# Fitting a minibinder to a SnoaL-like protein

A binder for this site must cover exposed nonpolar side chains while accommodating the charged groups and bare loop backbone beside them, which are costly to strip of water. The target is a SnoaL-like domain-containing protein from Actinomycetes, and its partner is a 72-residue helical minibinder. All structures and binding outcomes here are computed by a model, and none is measured in the laboratory.

Target sequence: MNALPELSDRLAIADVVAGLAHAQDDRDWVALRRLFAEQVTLDLSTHYHGRPPATVTAADLVELARTTLAGFDCTHHAATDLLVRVTGDEATCRAHMVAYHHVPADPGVVDHCTMRGRWDLKLRKLDGKWLIEQWAVVRTAPWEGSPDVYALAAART

Starting binder: GVEEITAAAIKFLRENPGEPFISVLLALISLAKENRDDEELSKEYIAAVGNVIIYEMHMDEETELKRKGLIR

Co-folded model of the target and the binder:
């Protein structure tokens, strides 16, 4: 069993997944950009009527993330239970995901929304770095709280 | 205003079921950037992004309930 190169790759991929969670919560758009290949296939089909994935530039993906997240006063992405499979310079990772979003709201208005599900990632090693080429955010449970907070957040920016 | 922009985006999405949802959001964001010198209009495009997101999120839940036979 050749454990050392595979262990190094698995640790690096775990850092990419943790980095994806932290960069979003920290609003670190530079760090976020660095996690992705130049072109990324983003799949949010379980959120939006099964609409097909889109391949976008990493710059556009970051702009979308900034636009949708900046108005929340905090978010918390918890990635756990990573299943990593490495084959040469390609890899997949599945992680359980709980994504909490909070926005200041008037009394009586629900001020949070939580997505429970997973991330499905495809990665490629380019010039010694593991970069995300595909990212599916898969909701597997009903929304907790109210998805209306996304509109409240957007109005704050 | 925001209501007209939101309604137009929703109409487009209804008429084009094969269009990636993300592409519509990016189009609205692009329009906000193109109009950055008109602060109110730029903010209206961004607010429309949020409205379109929640519209689709609510419709996805309704679609799932219909697939499971829990509502008509």
């Amino acid at each position: 069993m050749n454990a050392l190169p595979e262990l190094s790759d698995r640790l690096a991929i775990a850092d990419v997944v943790a980095g994806l969670a932290h960069a979003q919560d920290d609003r670190d758009w530079v760090a976020l950009r660095r996690l992705f290949a130049e072109q990324v296939t983003l799949d949010l089909s379980t959120h939006y009527h099964g609409r097909p994935p889109a391949t976008v530039t990493a710059a556009d993906l970051v702009e979308l993330a900034r636009t949708t997240l900046a108005g929340f006063d905090c978010t918390h992405h918890a990635a756990t239970d990573l299943l990593v499979r490495v084959t040469g310079d390609e890899a997949t990772c599945r992680a359980h995901m709980v994504a909490y979003h909070h926005v200041p709201a008037d009394p009586g208005v629900v001020d949070h929304c939580t997505m429970r599900g997973r991330w499905d990632l495809k990665l490629r090693k380019l010039d010694g770095k593991w970069l995300i080429e595909q990212w599916a955010v898969v909701r597997t449970a009903p929304w907790e709280g109210s998805p209306d907070v996304y509109a409240l957040a957007a109005a704050r920016t | 205003g925001v209501e007209e922009i939101t309604a137009a985006a929703i109409k487009f999405l209804r008429e084009n079921p094969g269009e990636p949802f993300i592409s519509v959001l990016l189009a609205l964001i692009s329009l906000a950037k193109e109009n950055r010198d008109d602060e109110e209009l730029s903010k209206e495009y961004i607010a429309a992004v949020g409205n379109v997101i929640i519209y689709e999120m609510h419709m996805d839940e309704e679609t799932e309930l219909k697939r499971k036979g829990l509502i008509r």

Each step compares a variant with the working design, the best so far, and edits carry forward only when they improve on it. Target residues are always marked as such; all others belong to the binder.

## The binder's loop and the end of helix 3

Step 1. D60, on helix 3, touches target H47, Y48 and H49, hydrogen-bonds to the backbone of the last, and forms a salt bridge with target R139. What does D60P do?

Prediction: Binding is expected to stay about the same. Proline makes no lasting contact, which suggests that the exposed aspartate's interactions bring little net benefit.

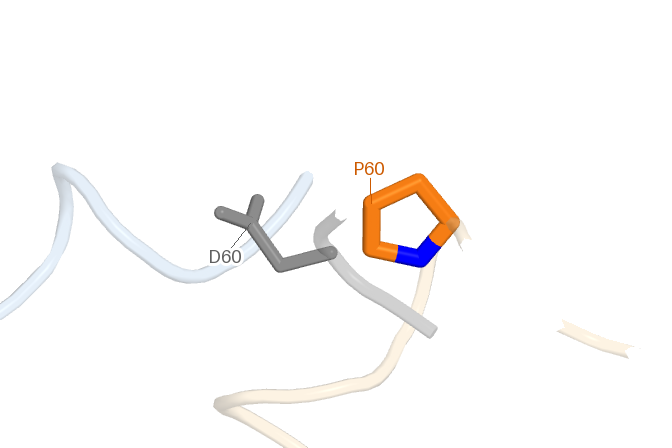
D60P, with the old binder laid onto the new pose, the old side chain gray and the new orange; target residues, blue in other close-ups, are too distant to be drawn. Throughout, dashed lines are the polar contacts of just the one model drawn; the description keeps to bonds found in a majority of the models.

Step 2. G18, in the loop, grazes target P52, while F21, on helix 2, rests against target Y48 and R51. How does G18I/F21Y fare?

Prediction: It scores level with the working design. I18 still only brushes target P52, Y21 meets target L44 and Y48, and I22 loses target L64. The added bulk seems to rearrange contacts without improving them.

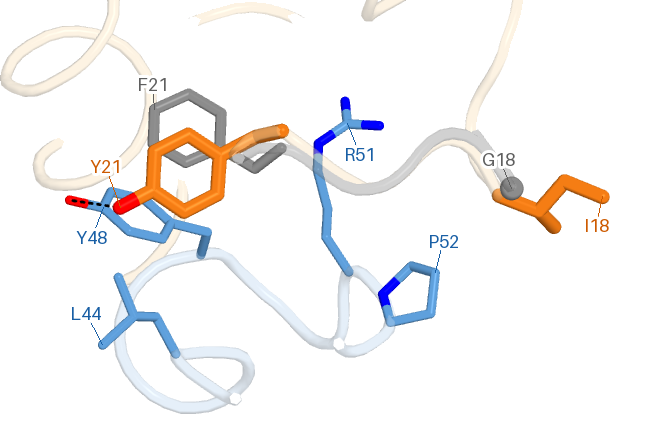
G18I/F21Y beside target L44, Y48, R51 and P52.

Step 3. The backbone of E19 hydrogen-bonds to target R51, and L25, on helix 2, lies against target L64. What follows from E19D/L25D?

Prediction: The variant is predicted to bind far more weakly. Both contacts persist, although D60 loses its hydrogen bond to target H49. The likelier culprit is L25D, which presses a carboxylate against a nonpolar leucine, but neither edit is tested alone.

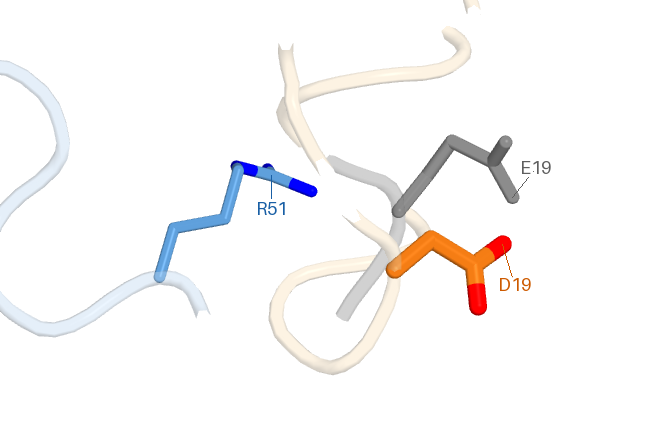
E19D beside target R51.

Step 4. M59 touches target H49, next to D60 with its links to target H47–H49 and R139. What does M59D/D60W do?

Prediction: The computed stability of the complex hardly changes. Neither new residue holds a contact, so these two original side chains appear dispensable.

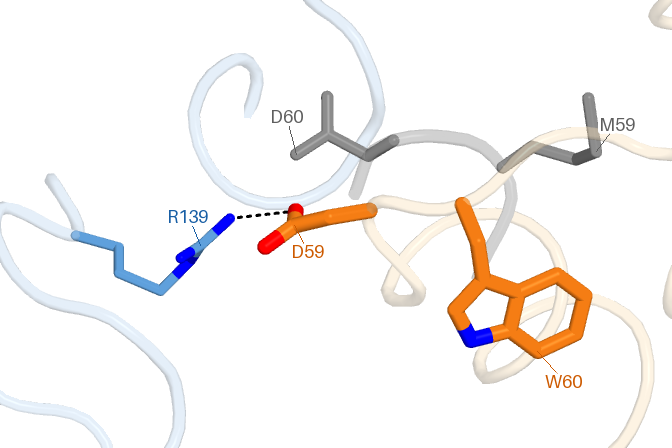
M59D/D60W near target R139, with the old binder laid onto the new pose.

## The nonpolar face and its borders

Step 5. I22, on helix 2, sits among target L42, L44, A54 and L64. G50, on helix 3, skims target Y150, A151 and A154. How does I22W/G50W compare?

Prediction: It is predicted to bind about equally well. W22 keeps the leucines, and W50 spreads across target T68, G71, F72, Y150, A153, A154 and T157. Meanwhile P17, I53 and I54 lose contacts, so the new burial may be offset by a poorer fit elsewhere.

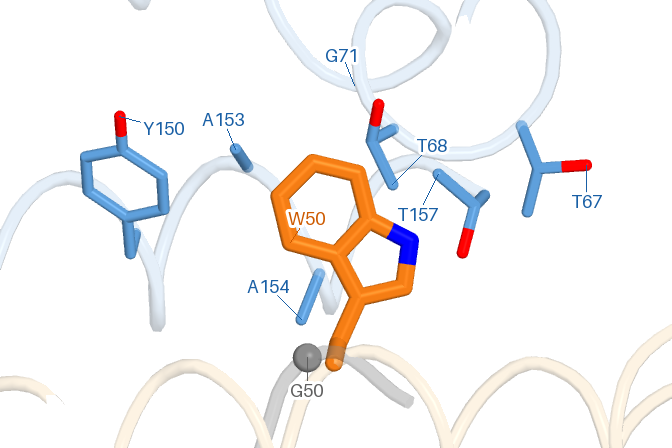
G50W among target T67, T68, G71, Y150, A153, A154 and T157.

Step 6. I29, on helix 2, covers target E63, L64 and T67. What is the effect of I29T?

Prediction: This edit is predicted to destabilize the complex. Threonine retains only target T67. It is branched like isoleucine but shorter and more polar, so it probably covers this stretch of target helix less well.

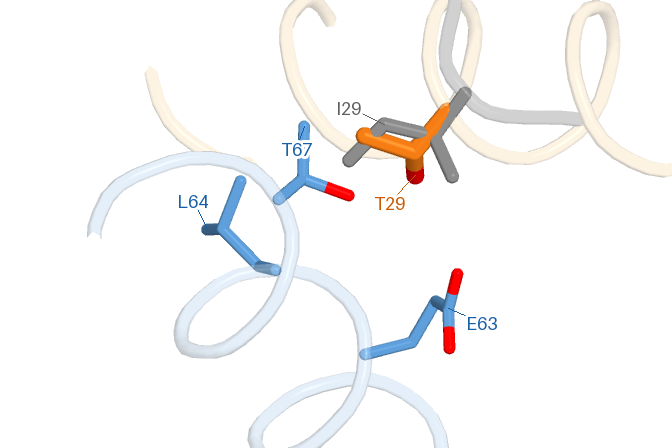
I29T facing target E63, L64 and T67.

Step 7. I22 reaches target L42, L44, A54 and L64, and a turn away L26 meets target V56 and target D60. What happens with I22L/L26V?

Prediction: The pair scores far below the working design. L22 gives up target A54 and L64, V26 gives up target V56, and several helix 3 contacts disappear. Both residues remain hydrophobic, so shape and reach probably matter at one position or both.

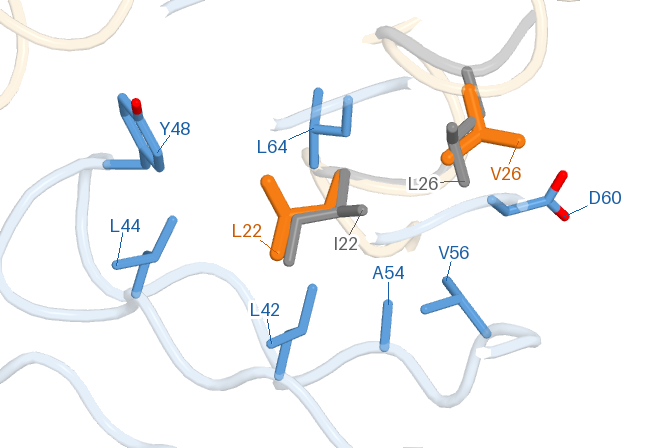
I22L/L26V with target L42, L44, Y48, A54, V56, D60 and L64.

## Around target R51 and the neighboring helices

Step 8. E19 bonds through its backbone to target R51, and A47, on helix 3, just reaches target A154. What does E19D/A47V do?

Prediction: Modelled binding is essentially unchanged. D19 loses the hydrogen bond, while V47 touches target A155 and K43 bonds to that residue's backbone. Either E19D costs little or the new contacts compensate for it.

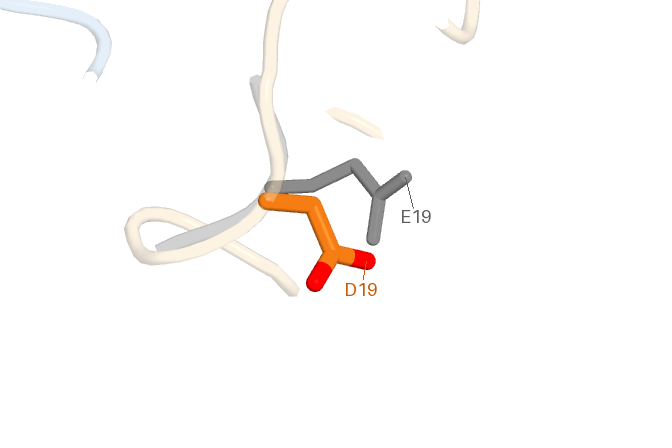
E19D, with no target residue near enough to be drawn.

Step 9. E56, on helix 3, leans on target Y48 and forms a salt bridge with target R51, the arginine held by the E19 backbone. How does E19D/E56A fare?

Prediction: It is predicted to bind far worse. The model cannot place the binder reliably, so no new contacts can be read. Since E19D is tolerated in step 8, suspicion falls on shortening E56, or on the combination.

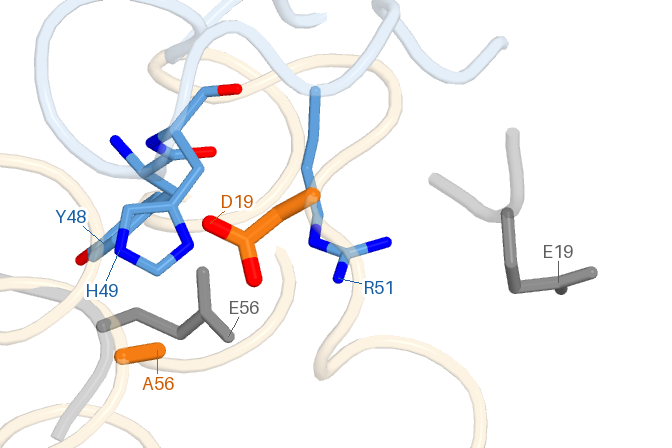
E19D/E56A laid onto the earlier design's pose, near target Y48, H49 and R51.

Step 10. P20, in the loop, rests on target A54, and I29 on target E63, L64 and T67. What follows from P20Y/I29S?

Prediction: The edits are predicted to destabilize the complex greatly. Y20 finds no stable partner, S29 scarcely reaches the target, and N16 and P17 lose their backbone bonds to target R51. Serine probably repeats the problem of I29T, and removing the rigid proline may also loosen the loop.

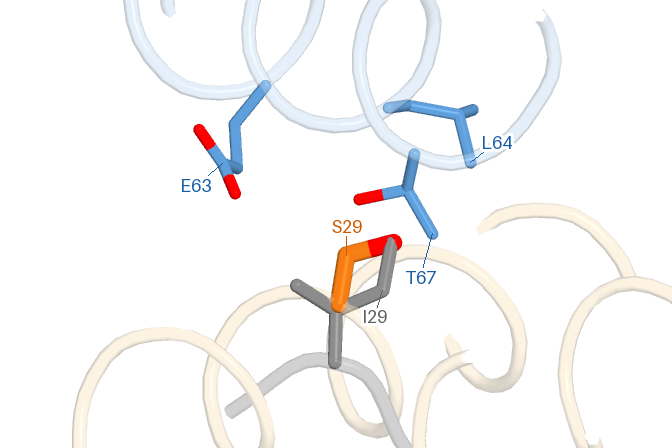
I29S facing target E63, L64 and T67.

Step 11. E56 touches target Y48 and pairs with target R51. What does reversing its charge with E56R do?

Prediction: The variant scores about the same as the working design. R56 puts a positive charge near target R51, and F21 and I53 lose target Y48, although E61 gains target W143. These contacts do not explain the tolerance. Read alongside step 9, it hints that having a long side chain matters more than the salt bridge.

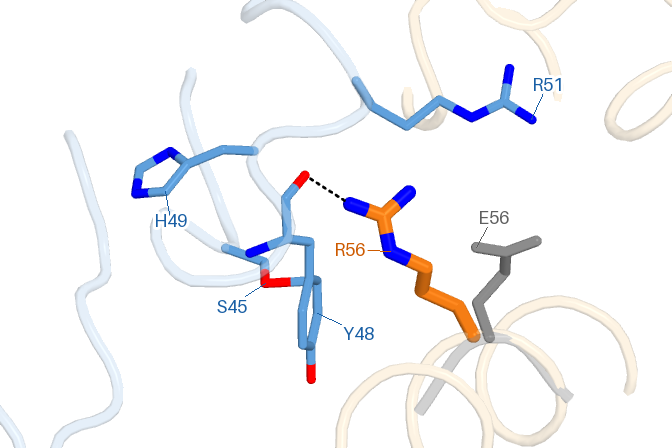
E56R near target S45, Y48, H49 and R51.

Step 12. L13, on helix 1, touches target R51 and bonds to it through the backbone, while F21 lies against target Y48 and R51. How does L13M/F21A compare?

Prediction: It is predicted to bind more tightly and becomes the working design. M13 and A21 keep the same partners. L25 gains target Y48 and P20 gains target P53, while P17, I22 and M57 lose target R51, L64 and Y48, respectively. Removing the ring may let helix 2 settle against the tyrosine, but the credit cannot be divided between the edits.

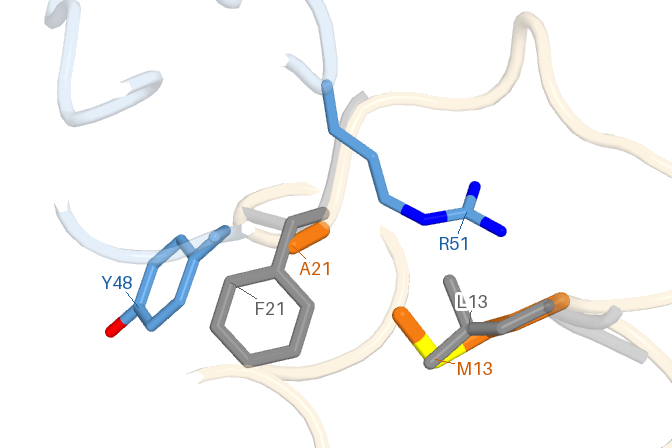
L13M/F21A beside target Y48 and R51.

## Both sides of target Y48

Step 13. I22 now contacts target L42, L44 and A54, and G50 still skims target Y150, A151 and A154. What does I22M/G50M do?

Prediction: The variant is predicted to bind worse. M22 trades target A54 for target Y48 and L64, and M50 reaches target T68, Y150 and A154. However, I54 loses target D148 and E56 loses its salt bridge. Larger tryptophans are tolerated at both positions in step 5, so simple crowding is a poor explanation, and the cause remains unclear.

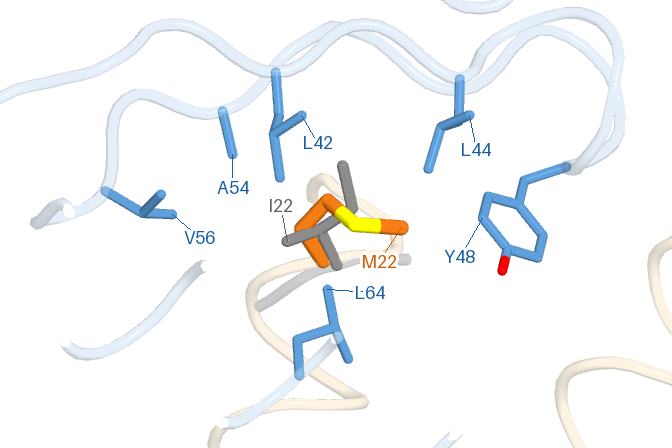
I22M among target L42, L44, Y48, A54, V56 and L64.

Step 14. M13 lies along target R51, and M57, on helix 3, nestles among target H47, W143, P147 and Y150. What happens with M13S/M57Y?

Prediction: This pair is predicted to bind much more weakly. S13 keeps the backbone bond to target R51 and replaces its packing with hydrogen bonding. Y57 touches only target Y48. A rigid ring may not fit where flexible methionine does, although the change at position 13 could also contribute.

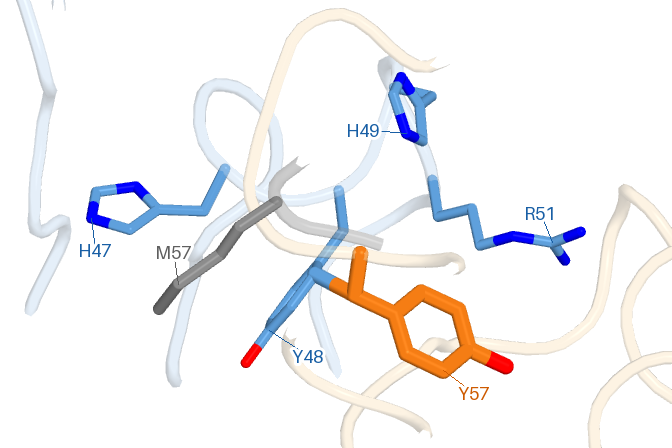
M57Y near target H47, Y48, H49 and R51, with the old binder laid onto the new pose.

Step 15. The N16 backbone bonds to target R51, and P20 sits against target P52, P53 and A54. How does N16Q/P20F fare?

Prediction: It scores far below the working design. Q16 loses the hydrogen bond, and F20 makes no persistent contact. As in step 10, an aromatic replacement for proline may disturb the loop's shape, though a second edit is present each time.

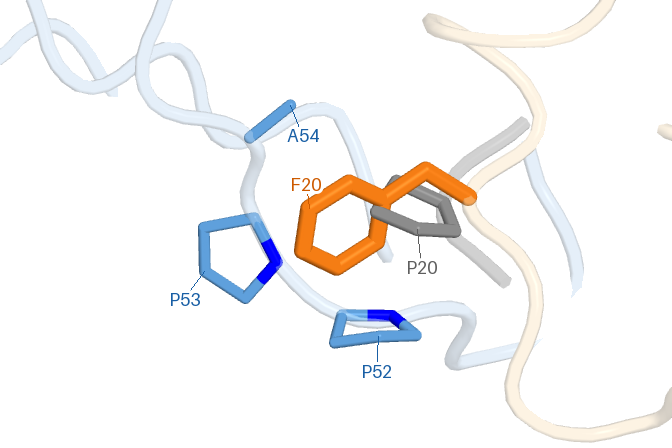
P20F beside target P52, P53 and A54.

Step 16. A21 touches target Y48 and R51, while G50 lies at the edge of contact with target Y150, A151 and A154. What follows from A21Q/G50Q?

Prediction: The edits are predicted to destabilize the complex. Q50 bonds to the backbone of target T68 and touches target A154, but Q21 only brushes target L44 and R51, and L25 loses target Y48. The new bond may not repay the cost of bringing polar amides into largely nonpolar surroundings.

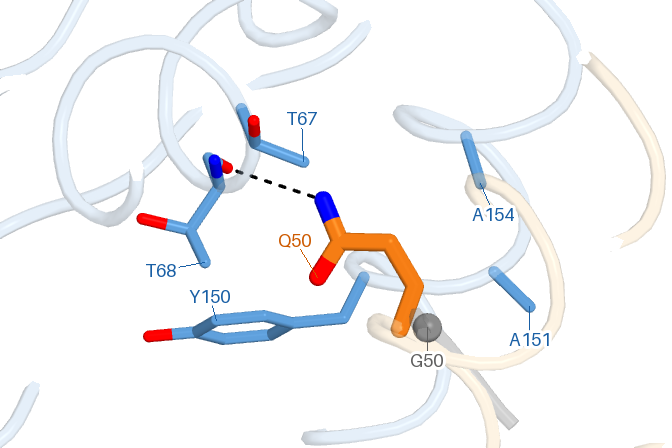
G50Q among target T67, T68, Y150, A151 and A154.

## Helix 3 and the target's loops

Step 17. E56 engages target Y48 and R51, and M57 meets target H47, W143, P147 and Y150. What does E56W/M57S do?

Prediction: The variant is predicted to bind more weakly. W56 contacts target L44, Y48, H49 and R51 and bonds to the target backbone at H49 and G50. S57 reaches only target Y48 and P147, and A21 and L25 lose target Y48. The tryptophan may displace useful contacts, or the missing methionine may outweigh its gains.

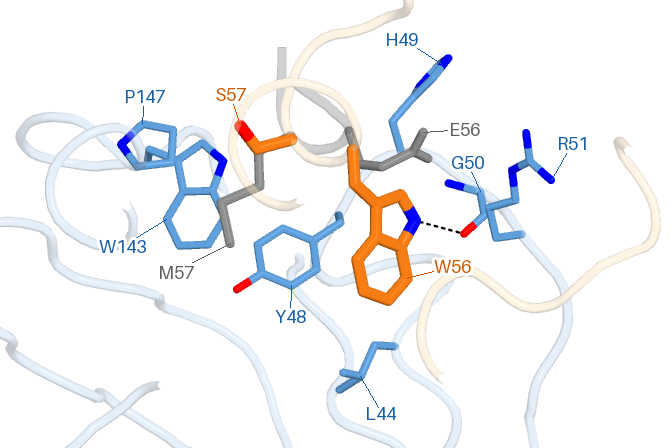
E56W/M57S with target L44, Y48, H49, G50, R51, W143 and P147.

Step 18. H58 rests on target P147 and hydrogen-bonds to target D148. What is the effect of H58Y?

Prediction: Expected binding stays about level, and histidine remains. Tyrosine preserves both interactions and also lies against target D148, so either polar ring seems able to do the job.

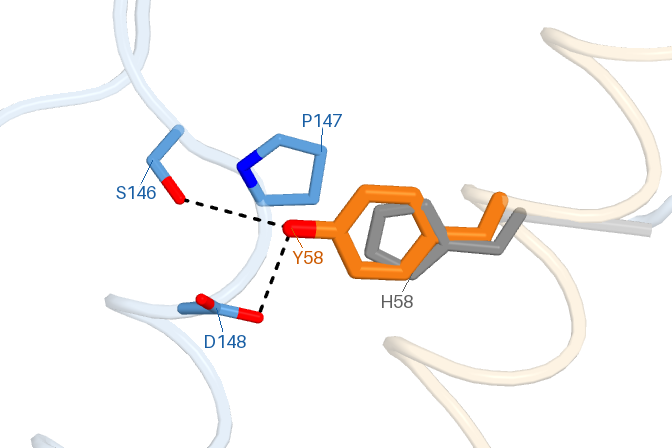
H58Y beside target S146, P147 and D148.

Step 19. In the working design, D60 touches target H49 and forms a salt bridge with target R139. How does D60S compare?

Prediction: The edit is predicted to stabilize the complex and is kept. S60 gives up the salt bridge and bonds to the backbone of target H47 and H49. M57 gains a backbone-to-backbone bond with target H47, I22 regains target L64, and I54 reaches target P147. Removing the aspartate brings no gain in steps 1 and 4, so the benefit probably comes from a small polar residue fitting close against this loop.

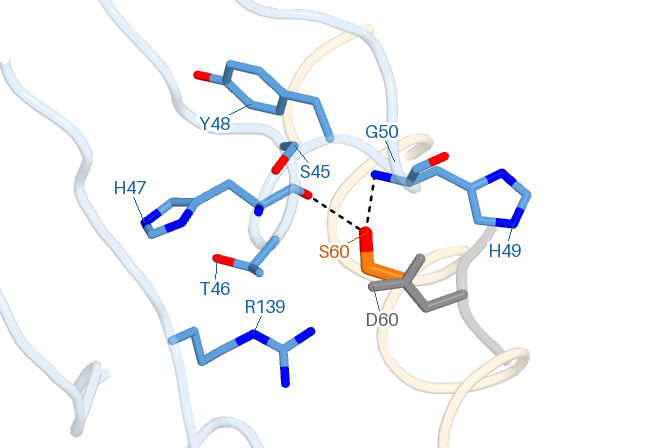
D60S with target S45, T46, H47, Y48, H49, G50 and R139.

## The whole interface

The best design in the series carries L13M/F21A/D60S and is predicted to bind far better than the start, with a confidently modelled interface.

Final binder: GVEEITAAAIKFMRENPGEPAISVLLALISLAKENRDDEELSKEYIAAVGNVIIYEMHMSEETELKRKGLIR

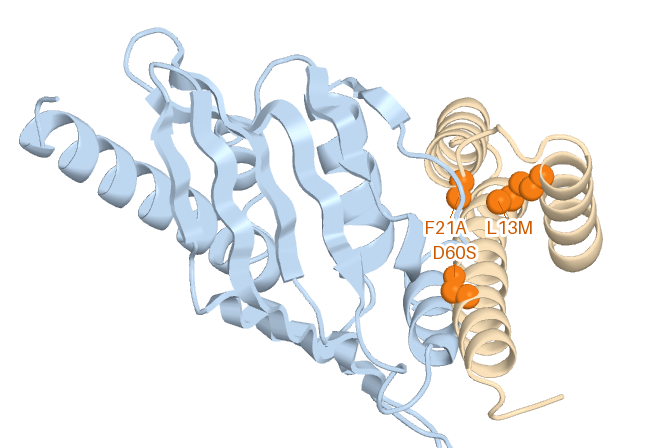
The final complex, with the target pale blue, the binder pale orange and the side chains changed by L13M/F21A/D60S as orange spheres.

The predictions favor a closely fitted nonpolar face on helix 2, with I22, L25, L26 and I29 covering the surface around target L42, L44, V56 and L64. On helix 3, they favor flexible M57 against target W143, P147 and Y150. I46, I53 and I54 extend that surface, though no step tests them.

Along the target loop from H47 to P53, they favor backbone hydrogen bonds and compact residues: proline at 20, serine at 60, and alanine at 21 together with methionine at 13. Position 56 accepts a long side chain of either charge, position 58 accepts histidine or tyrosine, and no variant enlarging position 50 comes out ahead.

The predictions argue against a smaller polar residue at 29. On the less certain evidence of paired edits, they also argue against a charge at 25, reshaping 22 and 26 together, an aromatic ring at 20, alanine at 56, and replacing M57 with serine or tyrosine.